# Mutating a minibinder against ArsD

ArsD from Bacillaceae is a metallochaperone that delivers arsenite to an efflux transporter.

The target sequence, which may be one domain of the protein, is: MPKIEIFDPALCCSTGVCGPDVDPELTRFAKLHVELQRAGVDASRYNLSQEPGPFVENPEVGAIINEDLSLLPLTAIDGKVVKKGAYPTEAELMDWLQLDEGALRPKQPKNAINLL

The site combines loop residues (Ala10 and Leu48 to Glu51) with helical ones (Pro52, Gly53, Phe55, Val56, Glu57, Ile65, Asn66 and Leu69).

The starting design is a 76-residue minibinder: SPPPEYMTEREFREFLRRALELAERDPEAAKRFILRYFPGERVARMAERMIAKGPAALSLMLYRLWREAKRARARQ

Modelled complex:
Amino acid sequence: MPKIEIFDPALCCSTGVCGPDVDPELTRFAKLHVELQRAGVDASRYNLSQEPGPFVENPEVGAIINEDLSLLPLTAIDGKVVKKGAYPTEAELMDWLQLDEGALRPKQPKNAINLL
Amino acid sequence: SPPPEYMTEREFREFLRRALELAERDPEAAKRFILRYFPGERVARMAERMIAKGPAALSLMLYRLWREAKRARARQ
């Protein structure tokens, strides 16, 4: 199964400036990230100010950020950078990860089965 | 507070968090804190520059210094 890695820029930790209300792309992608994990995708996100290791240890990512930090966020599939400067769309995720339509939608709970 | 060459990844992340917190409020204190673990005039100059650039630059610098210390010990 392919691994997807999102290399976030340095985000402010406790201020509202880094919250979803300030950057709607962060809100949009945070939801997709949850859905990737629910779909069983090996998905990780790294924040440069908290987790610099993944940025340095991937040679392609390291070269890009040494050139220009404004190229963040980066998306990598199996360690290979496939997108720079923006978070993936749902369509891109389905294409790169070979996901069926609706795979990134929340499943409805089946609570009625547990009632007696 | 182990020396850098003996820091685990968890200990490094704690060190990094502390350094970034200090850098936000008191750059000189952050520099002094960093120099306790990574001494030298070269590191002092780099720390001043990276603190001024922001948390991304400082985080990358400190990670590289830590990894260099770990590699130097492993080559014994």
């Amino acid at each position: 199964m392919p691994k997807i890695e999102i290399f976030d820029p340095a985000l402010c930790c406790s201020t509202g400036v880094c919250g979803p209300d300030v950057d709607p792309e962060l809100t949009r992608f945070a939801k997709l990230h949850v859905e990737l994990q629910r779909a069983g995708v090996d998905a990780s996100r790294y924040n440069l100010s908290q987790e610099p290791g993944p940025f340095v240890e991937n040679p392609e990512v390291g070269a890009i950020i040494n050139e220009d930090l404004s190229l963040l966020p980066l998306t990598a599939i199996d360690g290979k950078v496939v997108k720079k400067g923006a978070y993936p769309t749902e369509a891109e995720l389905m294409d790169w990860l070979q996901l069926d339509e609706g795979a990134l939608r929340p499943k409805q709970p089946k609570n009625a089965i547990n009632l007696l | 507070s182990p020396p850098p060459e003996y820091m685990t990844e968890r200990e490094f992340r704690e060190f990094l968090r502390r350094a970034l917190e200090l850098a936000e409020r008191d750059p000189e204190a952050a520099k002094r804190f960093i120099l306790r673990y990574f001494p030298g005039e070269r590191v002092a100059r780099m720390a001043e520059r990276m603190i001024a650039k922001g948390p991304a630059a400082l985080s990358l610098m400190l990670y590289r210094l830590w990894r260099e210390a770990k590699r130097a010990r492993a080559r014994q």

All structures and binding effects described here are computed, and none has been measured. Each mutant is made from and compared with the working design, the best one so far. From here on, residues belong to the binder unless marked as the target's.

## p.Leu60His + p.Arg67Tyr

What do histidine at 60 and tyrosine at 67 do in helix 4? They bring a large predicted loss, and the mutant cannot be placed reliably on the target. Leu60 rests against target Leu48 and Ile65, while Arg67 only grazes target Glu57. Polar histidine may suit that nonpolar patch poorly, but either mutation could be responsible.

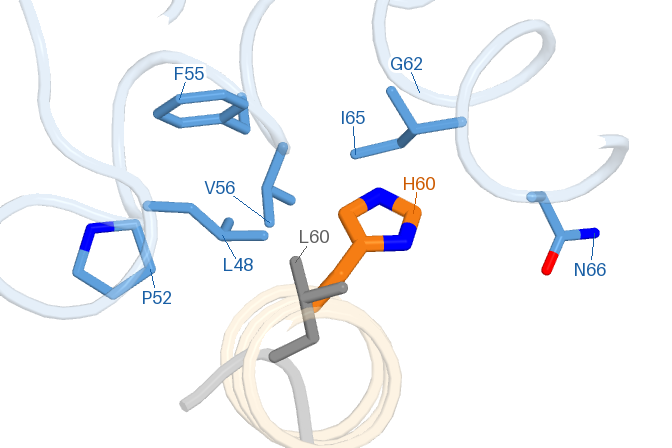
The p.Leu60His mutation near target Leu48 and Ile65, with the old side chain gray, the new one orange and target residues blue. Here and below, any dashes link polar atoms that lie close in one sampled model; some don't hold up in repeat predictions, and the text doesn't count them.

## p.Arg64Ile

How does isoleucine fare at 64 in helix 4? Predicted binding is greatly reduced, with no dependable bound arrangement. Arg64 hydrogen-bonds to target Asn66. Isoleucine's side chain cannot make that bond, which probably contributes.

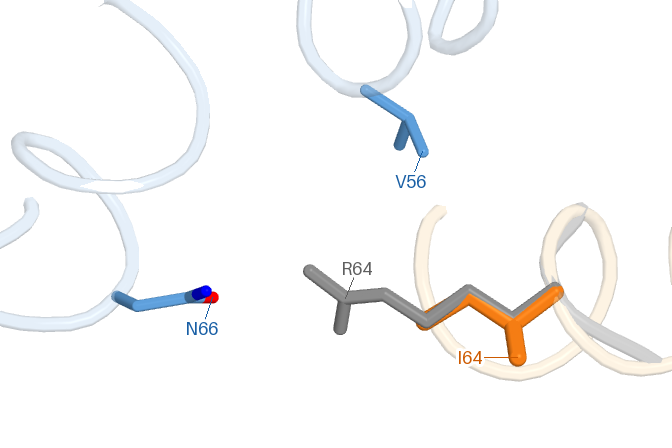
The p.Arg64Ile mutant, laid onto the earlier design's pose, with target Val56 and Asn66.

## p.Phe12Asp + p.Ser59Thr

What follows from aspartate at 12 in helix 1 and threonine at 59 in helix 4? The predicted loss is large, and the binder's placement becomes uncertain. Phe12 brushes target Pro52, and Ser59 hydrogen-bonds to the backbone of target Leu48. Threonine keeps a hydroxyl but adds a methyl group that may crowd it, while aspartate trades a ring for a charge. Their effects cannot be separated.

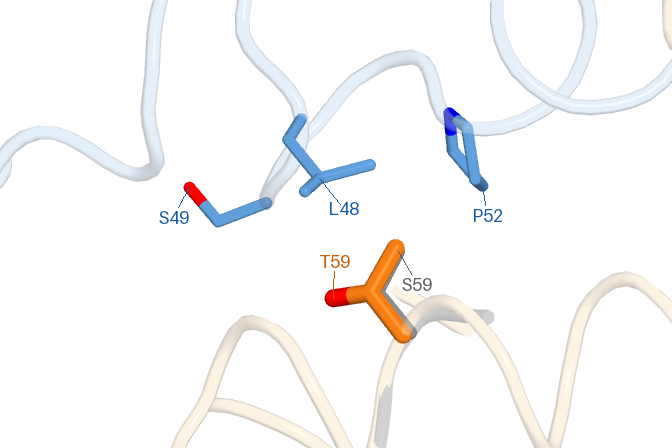
The p.Ser59Thr mutation, laid onto the earlier design's pose, with target Leu48, Ser49 and Pro52.

## p.Arg64His

What happens with histidine at 64? Predicted binding is sharply reduced, and no trustworthy complex emerges. Histidine can form hydrogen bonds, but it may be too short to reach target Asn66 as arginine does.

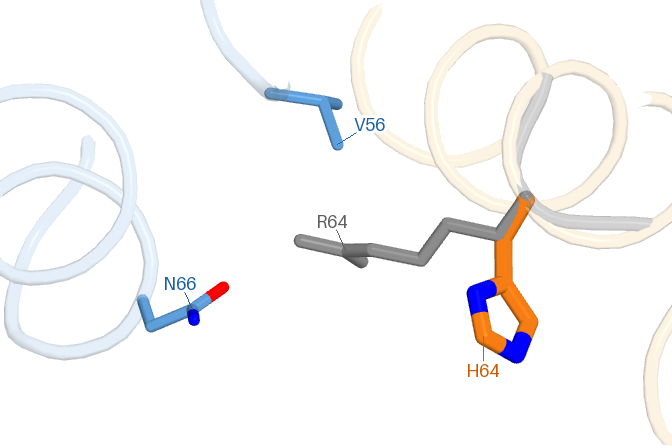
The p.Arg64His mutant, laid onto the earlier design's pose, beside target Val56 and Asn66.

## p.Ala56Ser

What does serine do at 56 in helix 4? Predicted binding is improved, and this mutant becomes the working design. Ala56 lies against target Leu48, whereas serine hydrogen-bonds to the backbone of target Ala10 and touches target Leu69. Tyr63 loses its hydrogen bond to target Glu57. A side chain that stays small while reaching an exposed loop backbone may outweigh that cost.

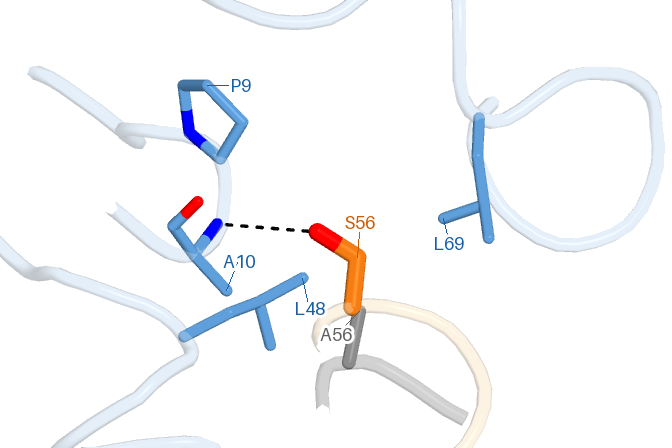
The p.Ala56Ser mutation with target Pro9, Ala10, Leu48 and Leu69.

## p.Glu11Asp + p.Ser56Gly

How do aspartate at 11 in helix 1 and glycine at 56 fare? They give a predicted gain, and both pass into the working design. Neither acidic residue at 11 touches the target steadily. Glycine gives up serine's hydrogen bond and only skims target Ala10, Leu48 and Leu69. Elsewhere, Leu16 gains contact with target Gln50, and Tyr63 recovers its bond to target Glu57. Removing the side chain may let the helices settle better, though this pair alone cannot assign the credit.

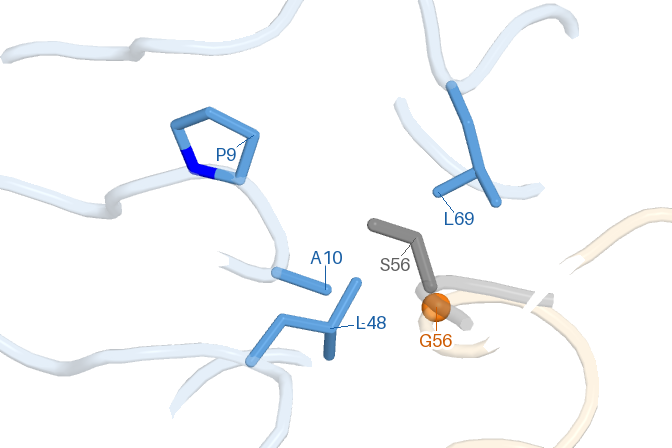
The p.Ser56Gly mutation with target Pro9, Ala10, Leu48 and Leu69.

## p.Arg67Lys

What is the effect of lysine at 67? Predicted binding is essentially unchanged, so the working design keeps arginine. Arg67 has no steady target contact in this design, and lysine only brushes target Glu57. The swap preserves a positive charge at the interface's edge, where its exact shape seems to matter little.

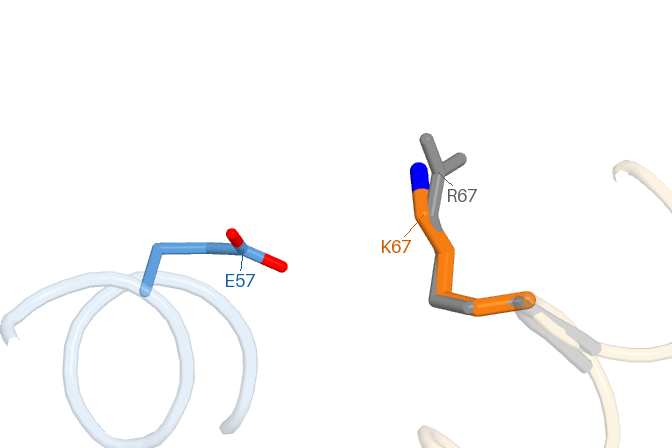
The p.Arg67Lys mutation with target Glu57.

## p.Ala57Trp + p.Tyr63Arg

What comes of tryptophan at 57 and arginine at 63, both in helix 4? A large predicted loss follows, leaving the binding mode unresolved. Ala57 just reaches target Leu69. Tyr63 covers target Pro52, Gly53 and Val56 and hydrogen-bonds to target Glu57. Arginine could pair with that glutamate but lacks the ring, and tryptophan adds considerable bulk. Either could explain the result.

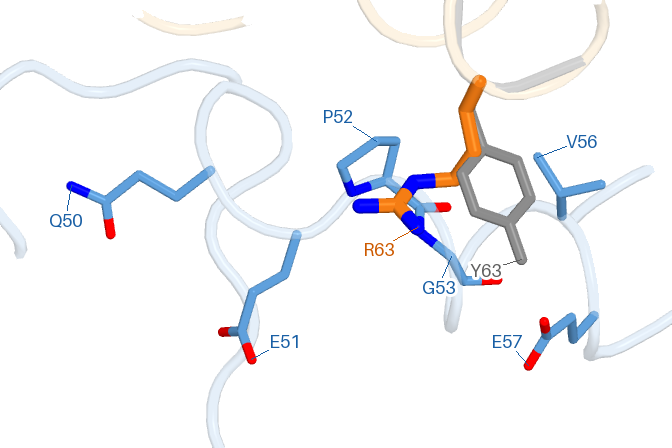
The p.Tyr63Arg mutation, laid onto the earlier design's pose, with target Pro52, Gly53, Val56 and Glu57.

## p.Ser59Val + p.Arg64Leu

How does the design respond to valine at 59 and leucine at 64? Its predicted binding is greatly reduced, and it cannot be positioned with confidence. Ser59 bonds to the backbone of target Leu48, and Arg64 to target Asn66. Hydrocarbon side chains can supply neither hydrogen bond, though each mutation's share of the loss is unknown.

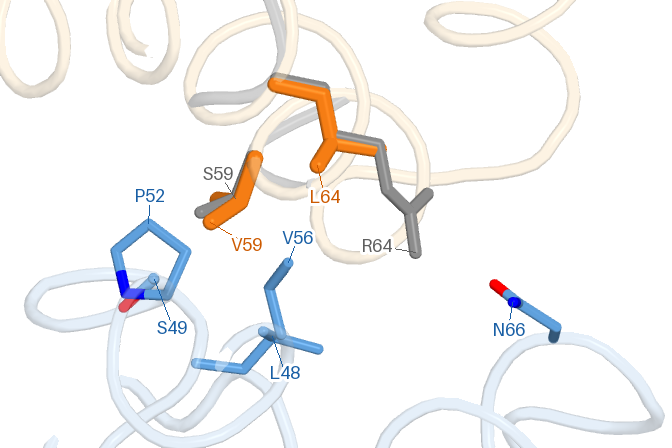
The p.Ser59Val + p.Arg64Leu mutant, laid onto the earlier design's pose, with target Leu48, Ser49, Val56 and Asn66.

## p.Asp11Glu + p.Arg67Lys

What if glutamate returns to 11 alongside lysine at 67? Predicted binding is about the same, and neither mutation is kept. Position 11 still makes no steady contact, and Lys67 again grazes target Glu57. Lysine alone is also neutral, so the choice of acid at 11 appears unimportant. That points to Gly56 as the likely source of the earlier paired gain.

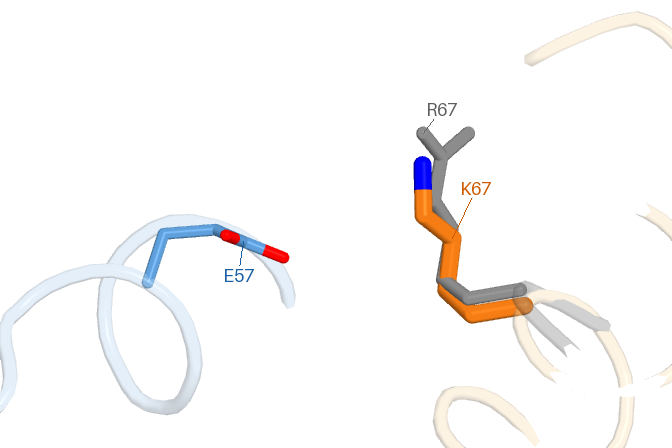
The p.Arg67Lys mutation in the double mutant, with target Glu57.

## p.Leu20Phe + p.Leu60Arg

What do phenylalanine at 20 in helix 1 and arginine at 60 bring? The result is a large predicted loss, without a credible bound structure. Leu20 leans on target Ser49, and Leu60 on target Leu48 and Ile65. Burying a charge against those nonpolar residues is probably costly, although the larger side chain at 20 may also interfere.

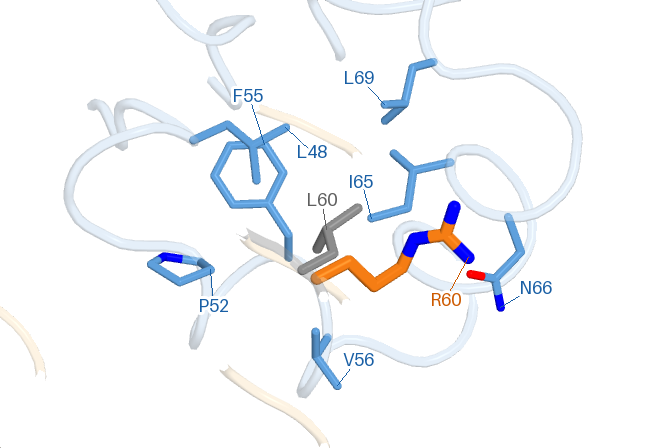
The p.Leu60Arg mutation, laid onto the earlier design's pose, with target Leu48, Phe55, Val56 and Ile65.

## p.Ser59Tyr

How does tyrosine do at 59? Predicted binding is heavily reduced, and where the binder sits becomes unclear. Tyrosine has a hydroxyl, as serine does, but carries it at the far end of a ring. The hydrogen bond to the backbone of target Leu48 probably needs a hydroxyl close to the binder's helix.

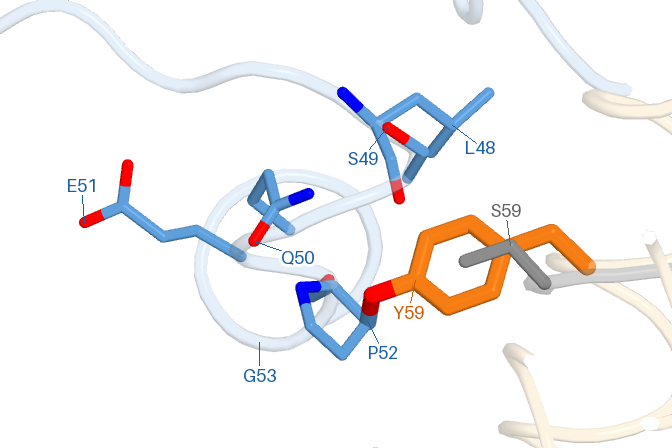
The p.Ser59Tyr mutation with target Leu48, Ser49, Gln50 and Pro52.

## p.Arg13Asn + p.Ser59Gly

What results from asparagine at 13 in helix 1 and glycine at 59? The pair causes a large predicted loss and yields no reliable placement. Arg13 hydrogen-bonds to the backbone of target Gln50 and forms a salt bridge with target Glu51. Asparagine is shorter and uncharged, and glycine lacks the hydroxyl that bonds to target Leu48. Both mutations weaken the likely grip on the same loop, so neither can be singled out.

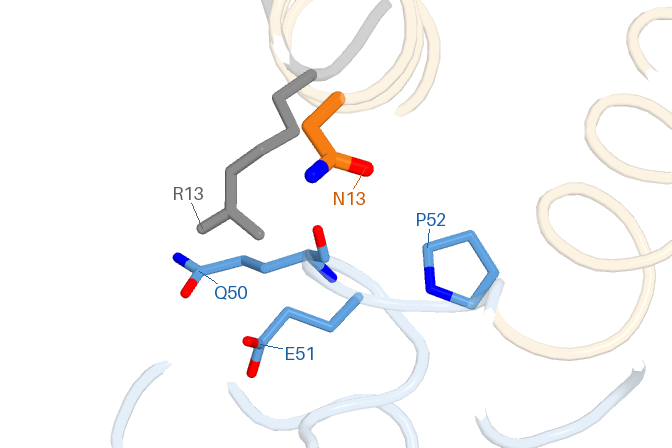
The p.Arg13Asn mutation with target Gln50, Glu51 and Pro52.

## p.Gly56Met

What is the outcome with methionine at 56? Predicted binding is greatly reduced, with no convincing fit to the target. Gly56 sits near target Ala10, Leu48 and Leu69. That neighborhood is nonpolar, like methionine, so size is the likelier problem: alanine, serine and glycine all fit, but a long side chain may hold the helix away.

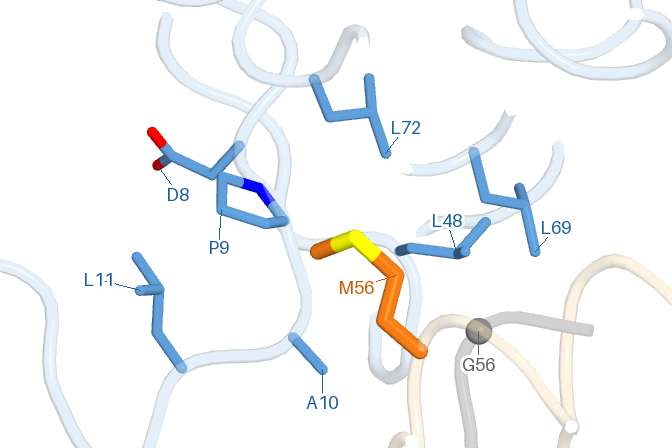
The p.Gly56Met mutation with target Ala10, Leu11, Leu48, Leu69 and Leu72.

## p.Leu20Met + p.Tyr63Met

How do methionines at 20 and 63 perform? The predicted loss is large, and the complex is poorly defined. Leu20 contacts target Ser49, and methionine is a fairly mild substitute. At 63 it removes both the ring lying over target Pro52, Gly53 and Val56 and the hydroxyl bonding to target Glu57. That makes 63 the stronger suspect, though it is not tested alone.

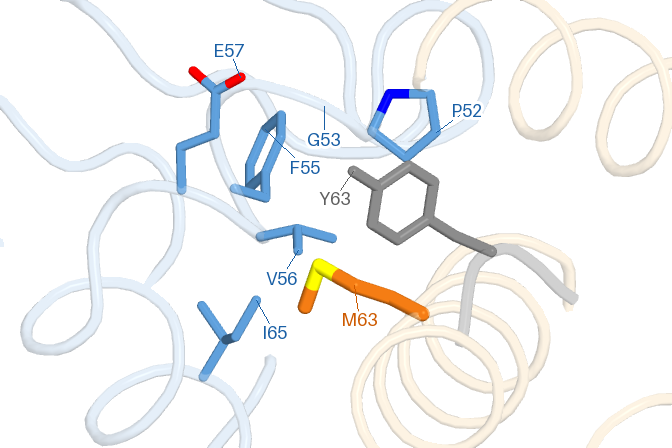
The p.Tyr63Met mutation with target Pro52, Gly53, Val56 and Glu57.

## p.Ala57Met + p.Leu60Trp

What happens with methionine at 57 and tryptophan at 60? Predicted binding is roughly unchanged, and the working design stays as it is. Where Ala57 only grazes target Leu69, methionine lies against target Ile65, Asn66 and Leu69. Tryptophan keeps leucine's contacts with target Leu48 and Ile65, adds target Phe55, Val56, Gly62 and Asn66, and hydrogen-bonds to the backbone of target Phe55.

Ser59 also gains contact with target Ser49 and Pro52, and Arg64 with target Val56. However, Arg64 loses its bond to target Asn66, Leu16 leaves target Gln50, and Pro55 leaves target Ala10. The patch evidently accepts large, mostly nonpolar side chains, but the gains and losses seem to cancel.

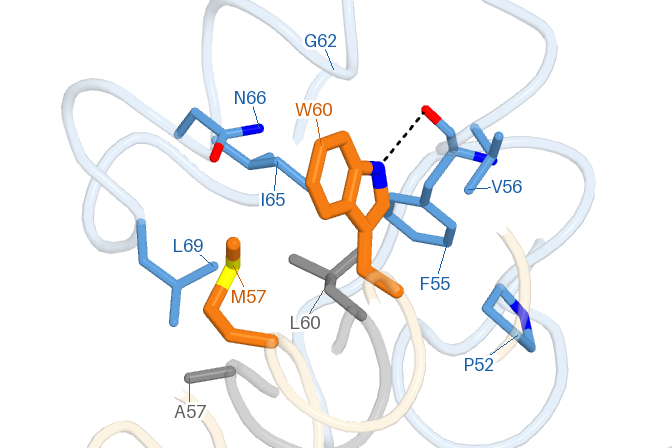
The p.Ala57Met + p.Leu60Trp mutant with target Phe55, Val56, Ile65, Asn66 and Leu69.

## p.Arg64His

What does histidine at 64 do now that the working design carries Asp11 and Gly56? Predicted binding is reduced, though less severely than in the starting design, and arginine stays. This time the complex can be modelled: histidine touches target Val56 but makes no hydrogen bond to target Asn66. That supports the idea that arginine's reach matters.

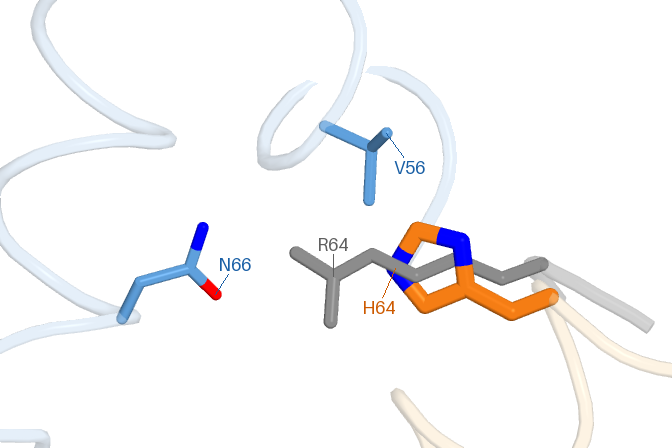
The p.Arg64His mutation with target Val56 and Asn66.

## p.Ala52Glu

How does glutamate fare at 52 in helix 3? There is no appreciable change in predicted binding, and the mutation is not kept. Neither residue contacts the target steadily, which probably explains why the added charge has so little effect.

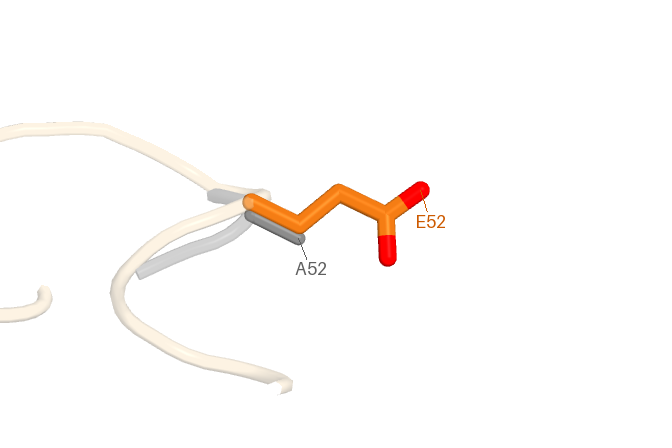
The p.Ala52Glu mutation, with no target residue close enough to be drawn.

## p.Phe12Tyr

What does tyrosine do at 12? It produces a large predicted loss, so phenylalanine stays. Both rings make only glancing contact with target Pro52, so the contacts do not explain the result. The added hydroxyl might disturb the binder's own packing, but that is conjecture.

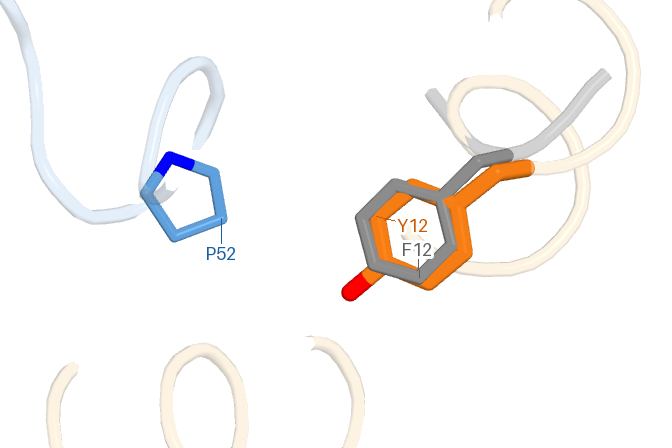
The p.Phe12Tyr mutation with target Pro52.

## The resulting design

The best design overall carries p.Glu11Asp + p.Ala56Gly relative to the start. Its predicted binding is greatly improved, and its interface is modelled with confidence.

Its sequence is: SPPPEYMTERDFREFLRRALELAERDPEAAKRFILRYFPGERVARMAERMIAKGPGALSLMLYRLWREAKRARARQ

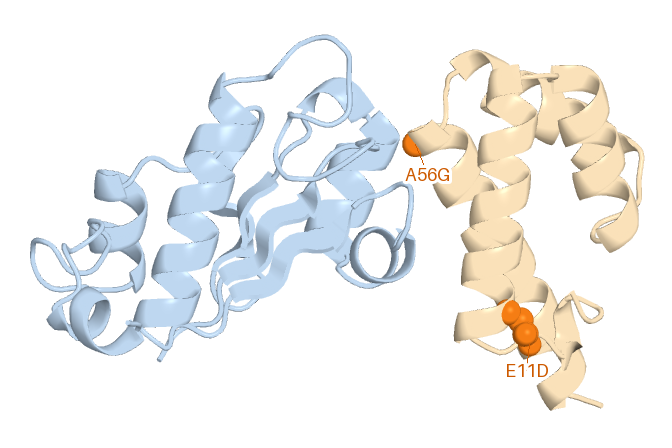
The final complex, with the target pale blue, the binder pale orange and side chains that differ from the start as orange spheres.

## What ArsD wants from a binder

The predictions favor a helix 4 that lies close to the target, with a very small residue at 56, ideally glycine. Beside it, Pro55 meets target Ala10. Position 59 favors serine, whose compact hydroxyl reaches the backbone of target Leu48. Position 60 suits a nonpolar side chain against target Leu48 and Ile65; leucine suffices, and tryptophan paired with Met57 adds no predicted benefit.

Tyr63 offers a ring for target Pro52, Gly53 and Val56 and a hydroxyl for target Glu57, while Arg64 supplies a long hydrogen-bond donor for target Asn66. From helix 1, Arg13 holds target Gln50 and Glu51, and Leu16 and Leu20 cover target Gln50, Pro52 and Ser49. The case for keeping 13, 20, 60 and 63 rests on contacts and paired mutations, and 16 and 55 are never varied.

The predictions argue against bulk at 56 or 59, shorter side chains at 64, replacing Phe12 and, less certainly, polar or charged residues at 60. Positions 11, 52 and 67 tolerate the acidic or like-for-like swaps tried, with no predicted gain of their own.